The binder covered a patch of a protein-tyrosine-phosphatase from the Terrabacteria group, where loops and short stretches of helix presented tyrosine, proline and valine side chains among several acidic ones. The starting design was a 66-residue minibinder with three helices. All structures and binding effects described here were computed, not measured.

Target sequence: MASTPSTHVSVLMVCMGNICRSPMAEAVFRHLVTDAGLEGRVTIDSAGTHSYHLGHTPHPETQAELARRGVEVGEQISRLVTVSDLDVYDFVVVMDDANLDGVREVAQQAGGEARIQARIVRLLDYAPEVVETEVPDPYYVGGYDVVYDLVDAGCRGLLTAVEAELAHA

Starting binder: QRYSEEELAELRRLYAEVLGDEEAGAAAFERFLRSPFPPGGPDEDPAAYLRRWLEQIRRYRERRRR

The two are predicted to dock like this:
């Protein structure tokens, strides 16, 4: 399937609680987009598949790791992914297969995946150089440094794909 | 239903090993015990889920050191 030319690209990062992985991915991707001079052409946000942390800011360890890496977290409050998100965003980027299942449940509410705008993709599919296919959930296992490295690798590959989308315009 | 004592001892040990710090490992293990929701999904054994991800972190770190 050929990509559609676009003057603007929108990206939604999704994990379970929207306090660890997806806010980190949002912050890292925003940092990369800004460094590439694309800030006005790319919209970035994040959301979660579960309500456990609604209304909370990113986890303190997420914020600490971003600070160690010199990446701004920005203003972000945990929210659920919605049917509207699937009609608005070009990319809906999940961290693991459980997140993928959760987003697909939301897509069912919209009449199935074939009826939504968004491409639902795994972040690490954009980092073929790493052996990992999923980003572990640091809430339960820790390893925020490992999670950051994986997220950064995926976000760099995703930026290349977004740049290609914008160049074909 | 609760985990067996053997499963908990293994997870506690693995947390400490993966995080490389007894205090950090204990804190993460305690957070897991108090979590209001299961890790993974309804079809996955929570202990198997945690073991898989802890092992992934361990293997990642080992590759980076080499």

Each mutant was made from the working design, the best so far, and compared with it. Mutations always refer to the binder.

## Mutant 1

L19G + Y60G was predicted to diminish binding sharply. In helix 3, the binder's Y60 had rested on target V146, D149 and L150 and hydrogen-bonded to D149, while its L19 in helix 1 only grazed the target. The mutant had no reliable pose. Glycine removes packing and destabilizes helices, so either mutation could have been responsible.

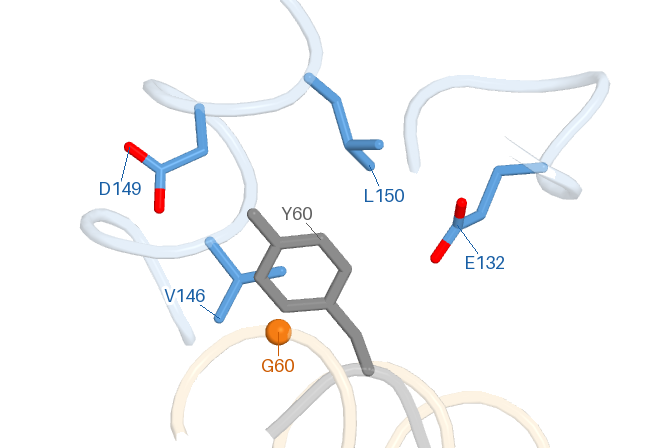
Y60G beside target E132, V146, D149 and L150, with the old side chain gray, the new one orange and target residues blue. Throughout, dashed lines are the polar contacts of just the one model drawn; a bond that most other predictions lack is treated as absent in the text.

## Mutant 2

F37Y left predicted binding essentially unchanged. This binder loop residue still lay against target Y52 and kept its backbone hydrogen bond to target Y140. The added hydroxyl reached the backbone of target Y52, but perhaps only replaced a bond to water.

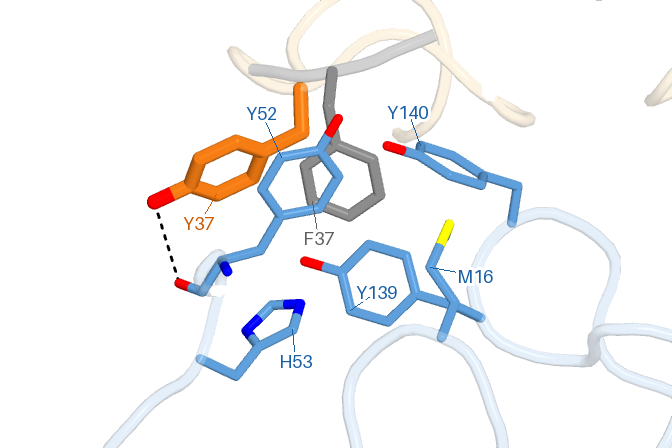
F37Y with target Y52, H53, Y139 and Y140.

## Mutant 3

P39I + R64K made no appreciable difference to predicted binding. Isoleucine took over proline's nonpolar contact between the binder loop and target Y140. Lysine kept the charge near the binder's C-terminus and, like arginine, only brushed target D149.

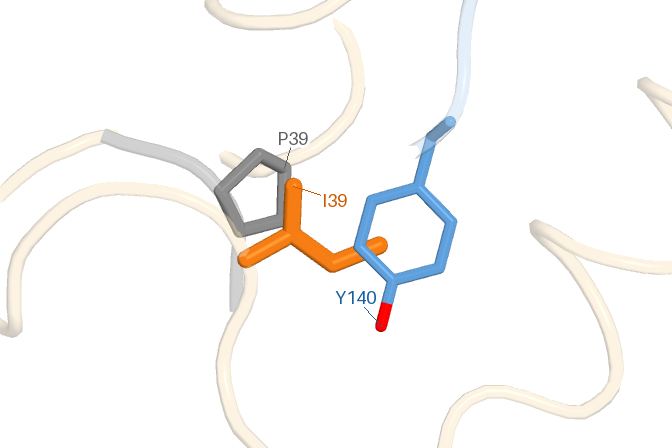
P39I against target Y140.

## Mutant 4

With F37Y + R64Q, predicted binding held steady. The binder's Y37 again bonded to the backbone of target Y52 and also leaned on target H53. Glutamine gave up a marginal contact with target D149, suggesting that this design depended little on a charge at binder position 64.

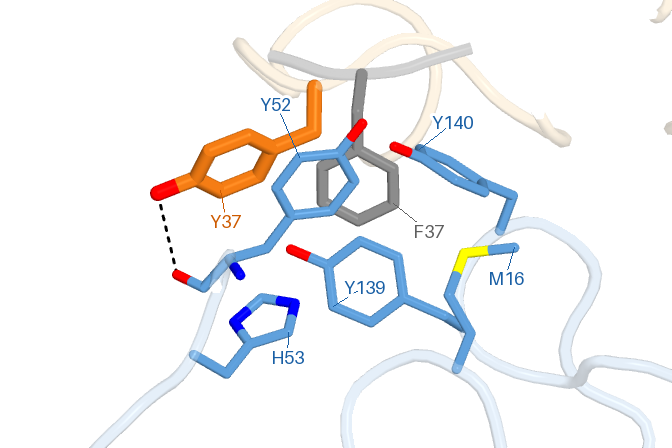
F37Y near target M16, Y52, H53 and Y140.

## Mutant 5

W53V + R61V was predicted to leave binding about the same. In helix 3, the binder's W53 had covered target E134, P136 and V141, and its R61 had formed a salt bridge with target D145. Both valines hardly reached the target, so the contacts did not explain the tolerance.

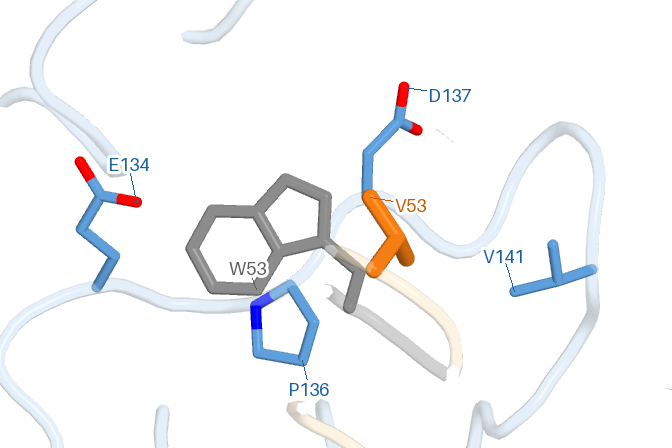
W53V with target E134, P136, D137 and V141.

## Mutant 6

R52E was predicted to diminish binding. The arginine in binder helix 3 had formed a salt bridge with target E134, and glutamate put a negative charge beside that same carboxylate. Trading attraction for repulsion was the likely cause.

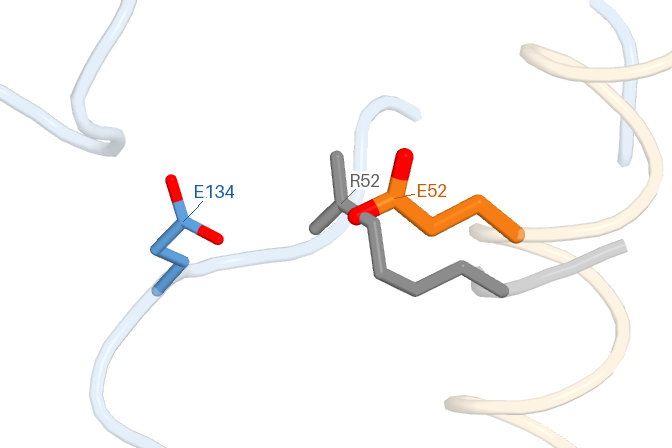
R52E next to target E134.

## Mutant 7

Predicted binding hardly moved with S35T. Threonine, also small and hydroxyl-bearing, kept this binder loop position against target Y140. The loop's contacts with target Y52 and Y140 passed from binder F37 and P39 to their neighbors, apparently an even exchange.

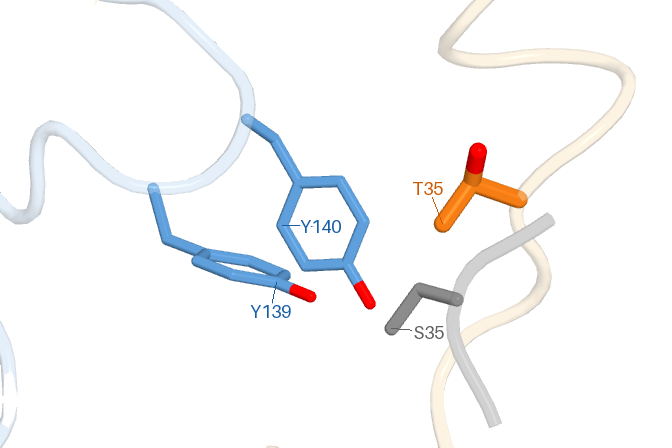
S35T beside target Y139 and Y140.

## Mutant 8

L54T + Y60K was predicted to diminish binding greatly, and no dependable pose emerged. In helix 3, the binder's L54 had packed against target V141. Threonine is smaller and more polar, while lysine, though complementary to target D149, lacks the ring that covered target V146 and L150. Both mutants that replaced binder Y60 lost their pose, although each carried a second mutation.

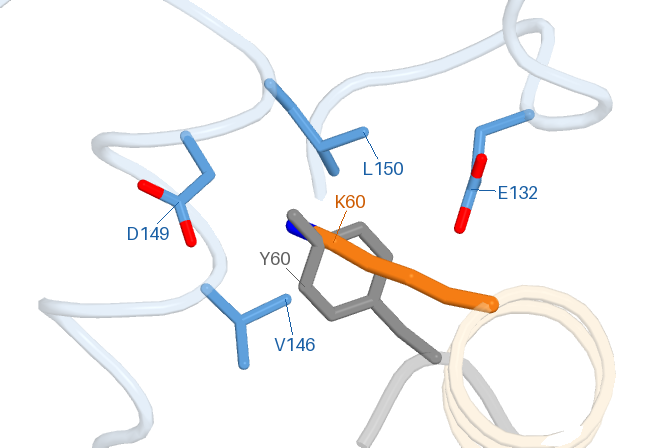
Y60K with target E132, V146, D149 and L150.

## Mutant 9

F32M was predicted to boost binding and became the working design. The phenylalanine in binder helix 2 had scarcely reached target Y140, whereas methionine packed against it, probably because a flexible chain could fit around the ring. The backbone of binder P38 also gained a hydrogen bond to that tyrosine.

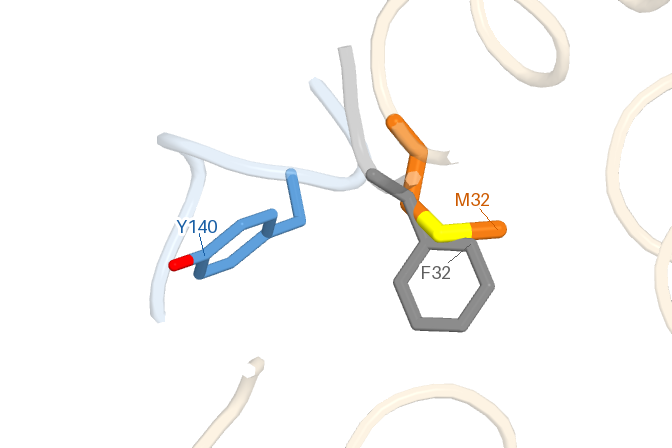
F32M against target Y140.

## Mutant 10

G41Q had no clear effect on predicted binding and was not kept. The glycine in the binder loop had skimmed target H50, and glutamine reached target A98 instead. Such a small contact presumably offered a polar side chain little.

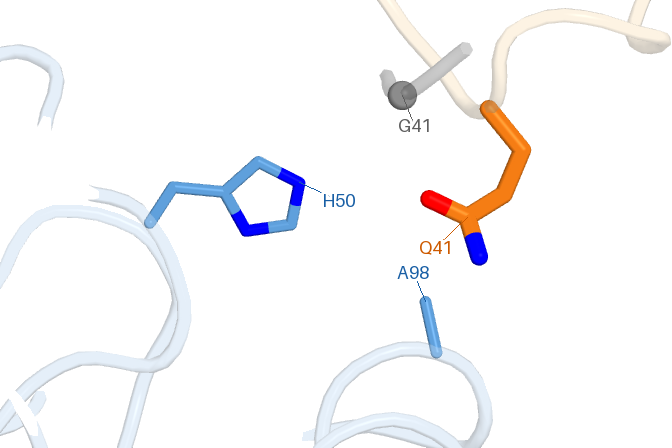
G41Q with target H50 and A98.

## Mutant 11

A28Q + Q56I was predicted to boost binding, and both mutations were carried forward. Alanine in binder helix 2 had been almost out of reach of target Y140. Glutamine hydrogen-bonded to the backbone of target Y139 and Y140 and lay along Y140, V141 and G142, its amide well suited to exposed peptide groups. In helix 3, isoleucine kept contact with target E132 but lost the old glutamine's bond to the backbone of target E134. The pose shifted, and binder R31 paired with target E61. The contacts pointed toward A28Q, but it was not tested alone.

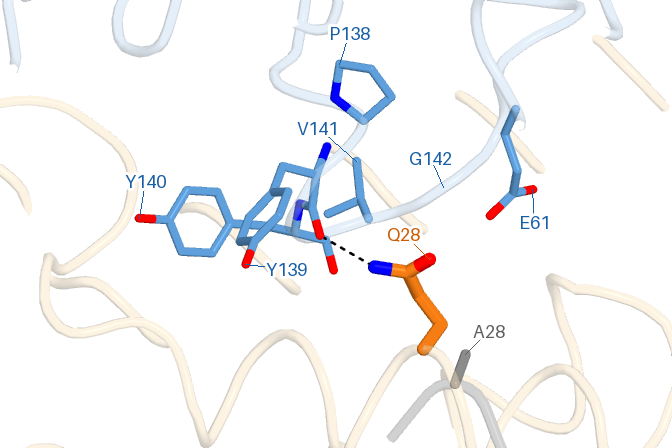
A28Q with target E61, Y139, Y140, V141 and G142.

## Mutant 12

P39Q + L50R was predicted to diminish binding markedly. Glutamine in the binder loop largely lost proline's contact with target Y140, and binder M32 and S35 lost theirs too. Arginine in helix 3 pressed on target Y140 and V141 more than leucine had, but may have put a charge in a poorly hydrated spot.

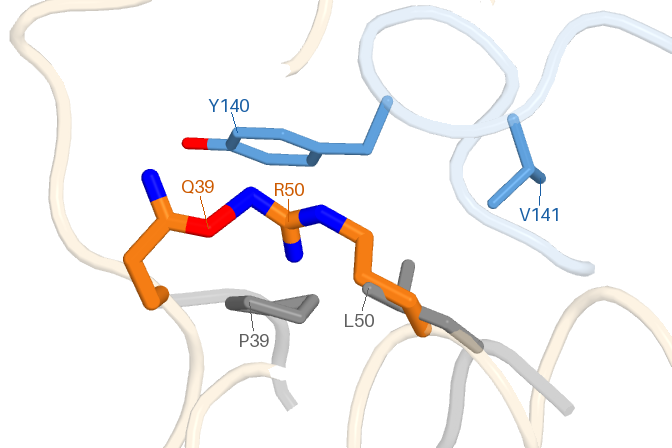
P39Q + L50R near target Y140 and V141.

## Mutant 13

Y15M alone was predicted to diminish binding steeply. The tyrosine in binder helix 1 had hydrogen-bonded to the backbone of target Y140. Methionine packed on target V141 but could not supply that bond, and the salt bridge from binder R31 to target E61 disappeared. The tyrosine probably helped hold the binder in register.

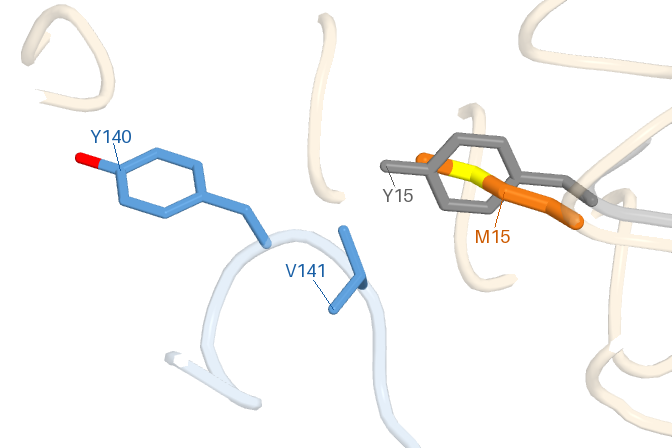
Y15M beside target Y140 and V141.

## Mutant 14

Y15W + S35F was also predicted to diminish binding severely. Tryptophan packed on target Y140 and V141, and phenylalanine in the binder loop on target Y52, Y139 and Y140. Both lost the hydrogen bonds their predecessors had made to target Y140, and added aromatic surface apparently could not compensate.

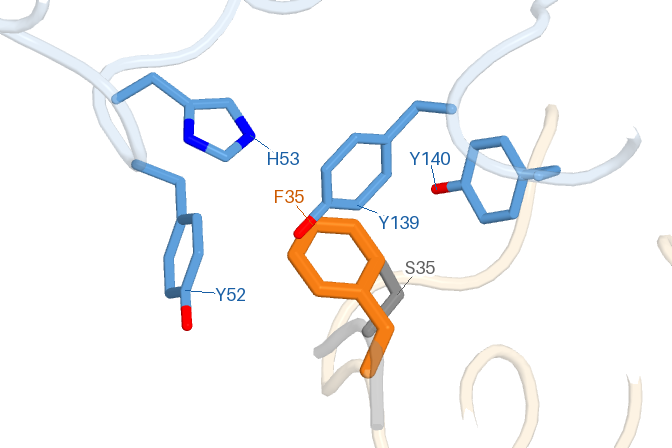
S35F among target Y52, H53, Y139 and Y140.

## Mutant 15

Q28A + M32F, which restored the starting residues in helix 2, was predicted to diminish binding considerably. Both only grazed target Y140, the glutamine's bonds to the target backbone vanished, and the pose shifted. Binder I56 remained, so it could not sustain the earlier gains without this pair.

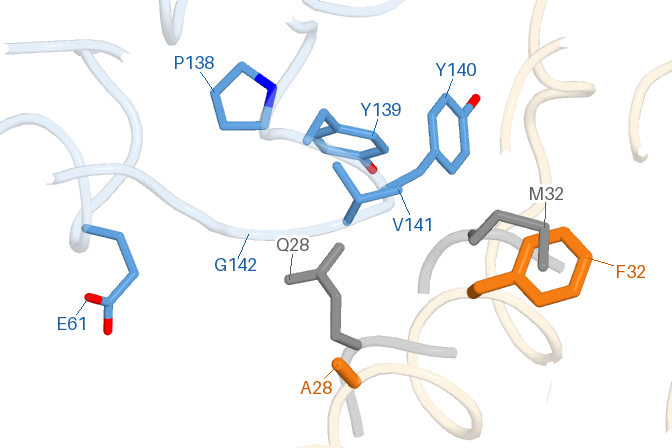
Q28A + M32F with target E61, Y139, Y140, V141 and G142.

## Mutant 16

F37M + L50D was predicted to diminish binding by a wide margin. Methionine preserved the binder loop's contacts with target Y52 and Y140, and aspartate, like leucine, only skimmed target Y140 and V141. The contacts did not explain the drop. An acid may have been unwelcome near this acidic target or within the binder's own packing.

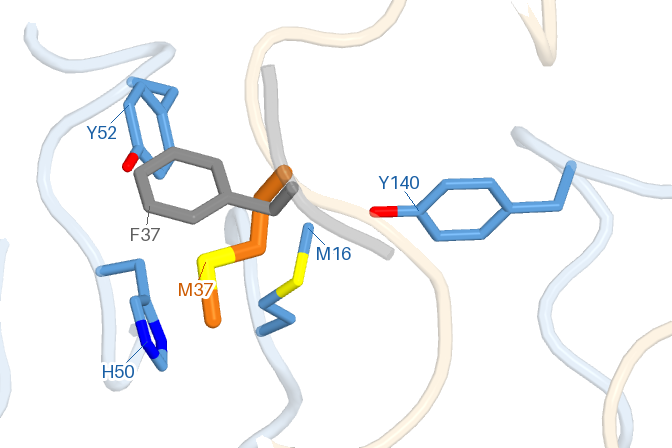
F37M with target M16, H50, Y52 and Y140.

## Mutant 17

A27R + W53N was predicted to boost binding and became the working design. In binder helix 3, asparagine gave up tryptophan's packing on target E132 and E134, kept that on P136 and V141, and hydrogen-bonded to the backbone of D137. Position 27 in binder helix 2 had no lasting contact before or after, though arginine may have added long-range attraction. Their contributions were not separated.

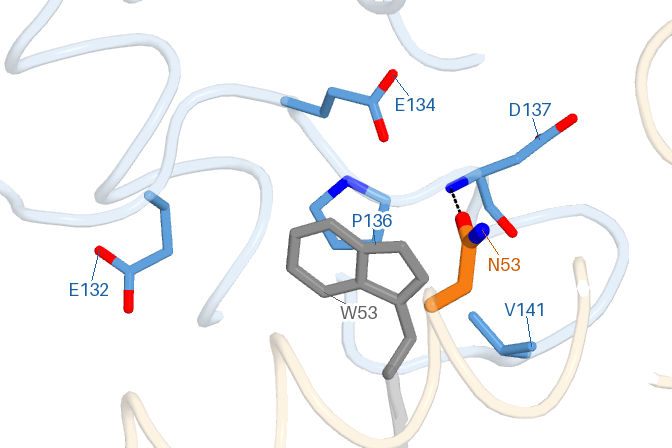
W53N with target E132, E134, P136, D137 and V141.

## Mutant 18

Y15A + L50K was predicted to diminish binding heavily. Alanine lost the binder tyrosine's bond to the backbone of target Y140 and its packing on target V141. Lysine still lay against target Y140, but the pose shifted and binder R31 parted from target E61. Losing binder Y15 might alone have accounted for this, as Y15M suggested.

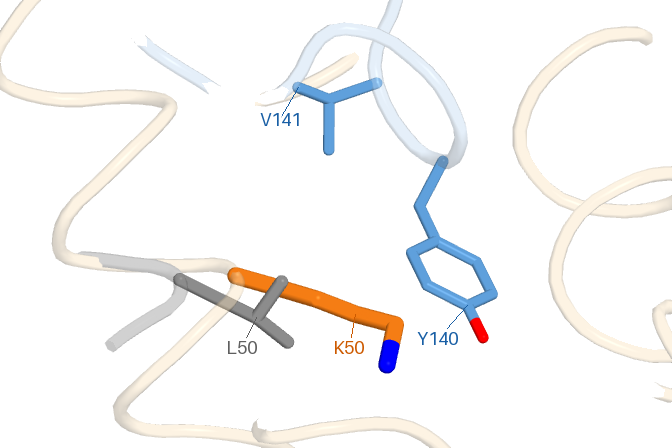
L50K beside target Y140 and V141.

## The resulting design

Mutant 17 was the best overall, carrying A27R + A28Q + F32M + W53N + Q56I. Its interface was modelled with confidence, and it was predicted to bind far better than the starting design.

Final binder: QRYSEEELAELRRLYAEVLGDEEAGARQFERMLRSPFPPGGPDEDPAAYLRRNLEIIRRYRERRRR

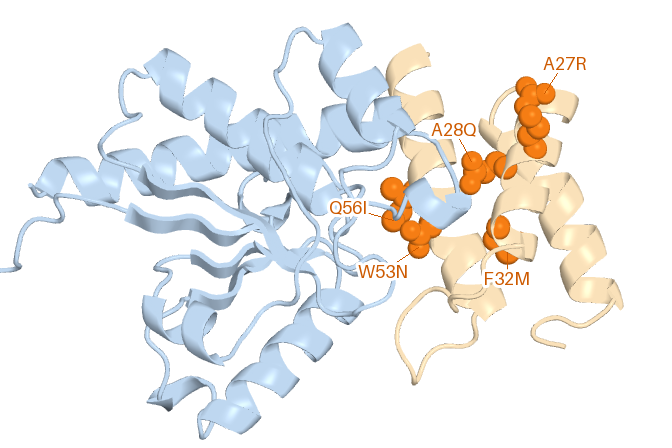
The whole final complex, with the target pale blue, the binder pale orange and side chains that differ from the start shown as orange spheres.

## What the target wanted

The predictions favored a binder that surrounded target Y140 and V141 while hydrogen-bonding to the nearby backbone. In the binder, that meant tyrosine at 15, glutamine at 28 and flexible methionine at 32, with asparagine at 53 reaching the backbone of target D137. Only Y15 and M32 among these were supported by single mutations.

Along binder helix 3, the favored design used nonpolar L50, L54, I56 and I57 to cover target P136, Y140, V141 and V146, and Y60 to span target V146, D149 and L150. Binder arginines at 31, 52, 61, 63 and 64 met the acidic rim, although those at 61 and 64 proved replaceable in the starting design. The binder loop tolerated threonine at 35, tyrosine at 37, isoleucine at 39 and glutamine at 41.

The predictions argued against replacing binder Y15 or placing an acid opposite target E134. They also disfavored removing binder Y60 or putting either charge at binder position 50, though those mutations were only tested alongside others.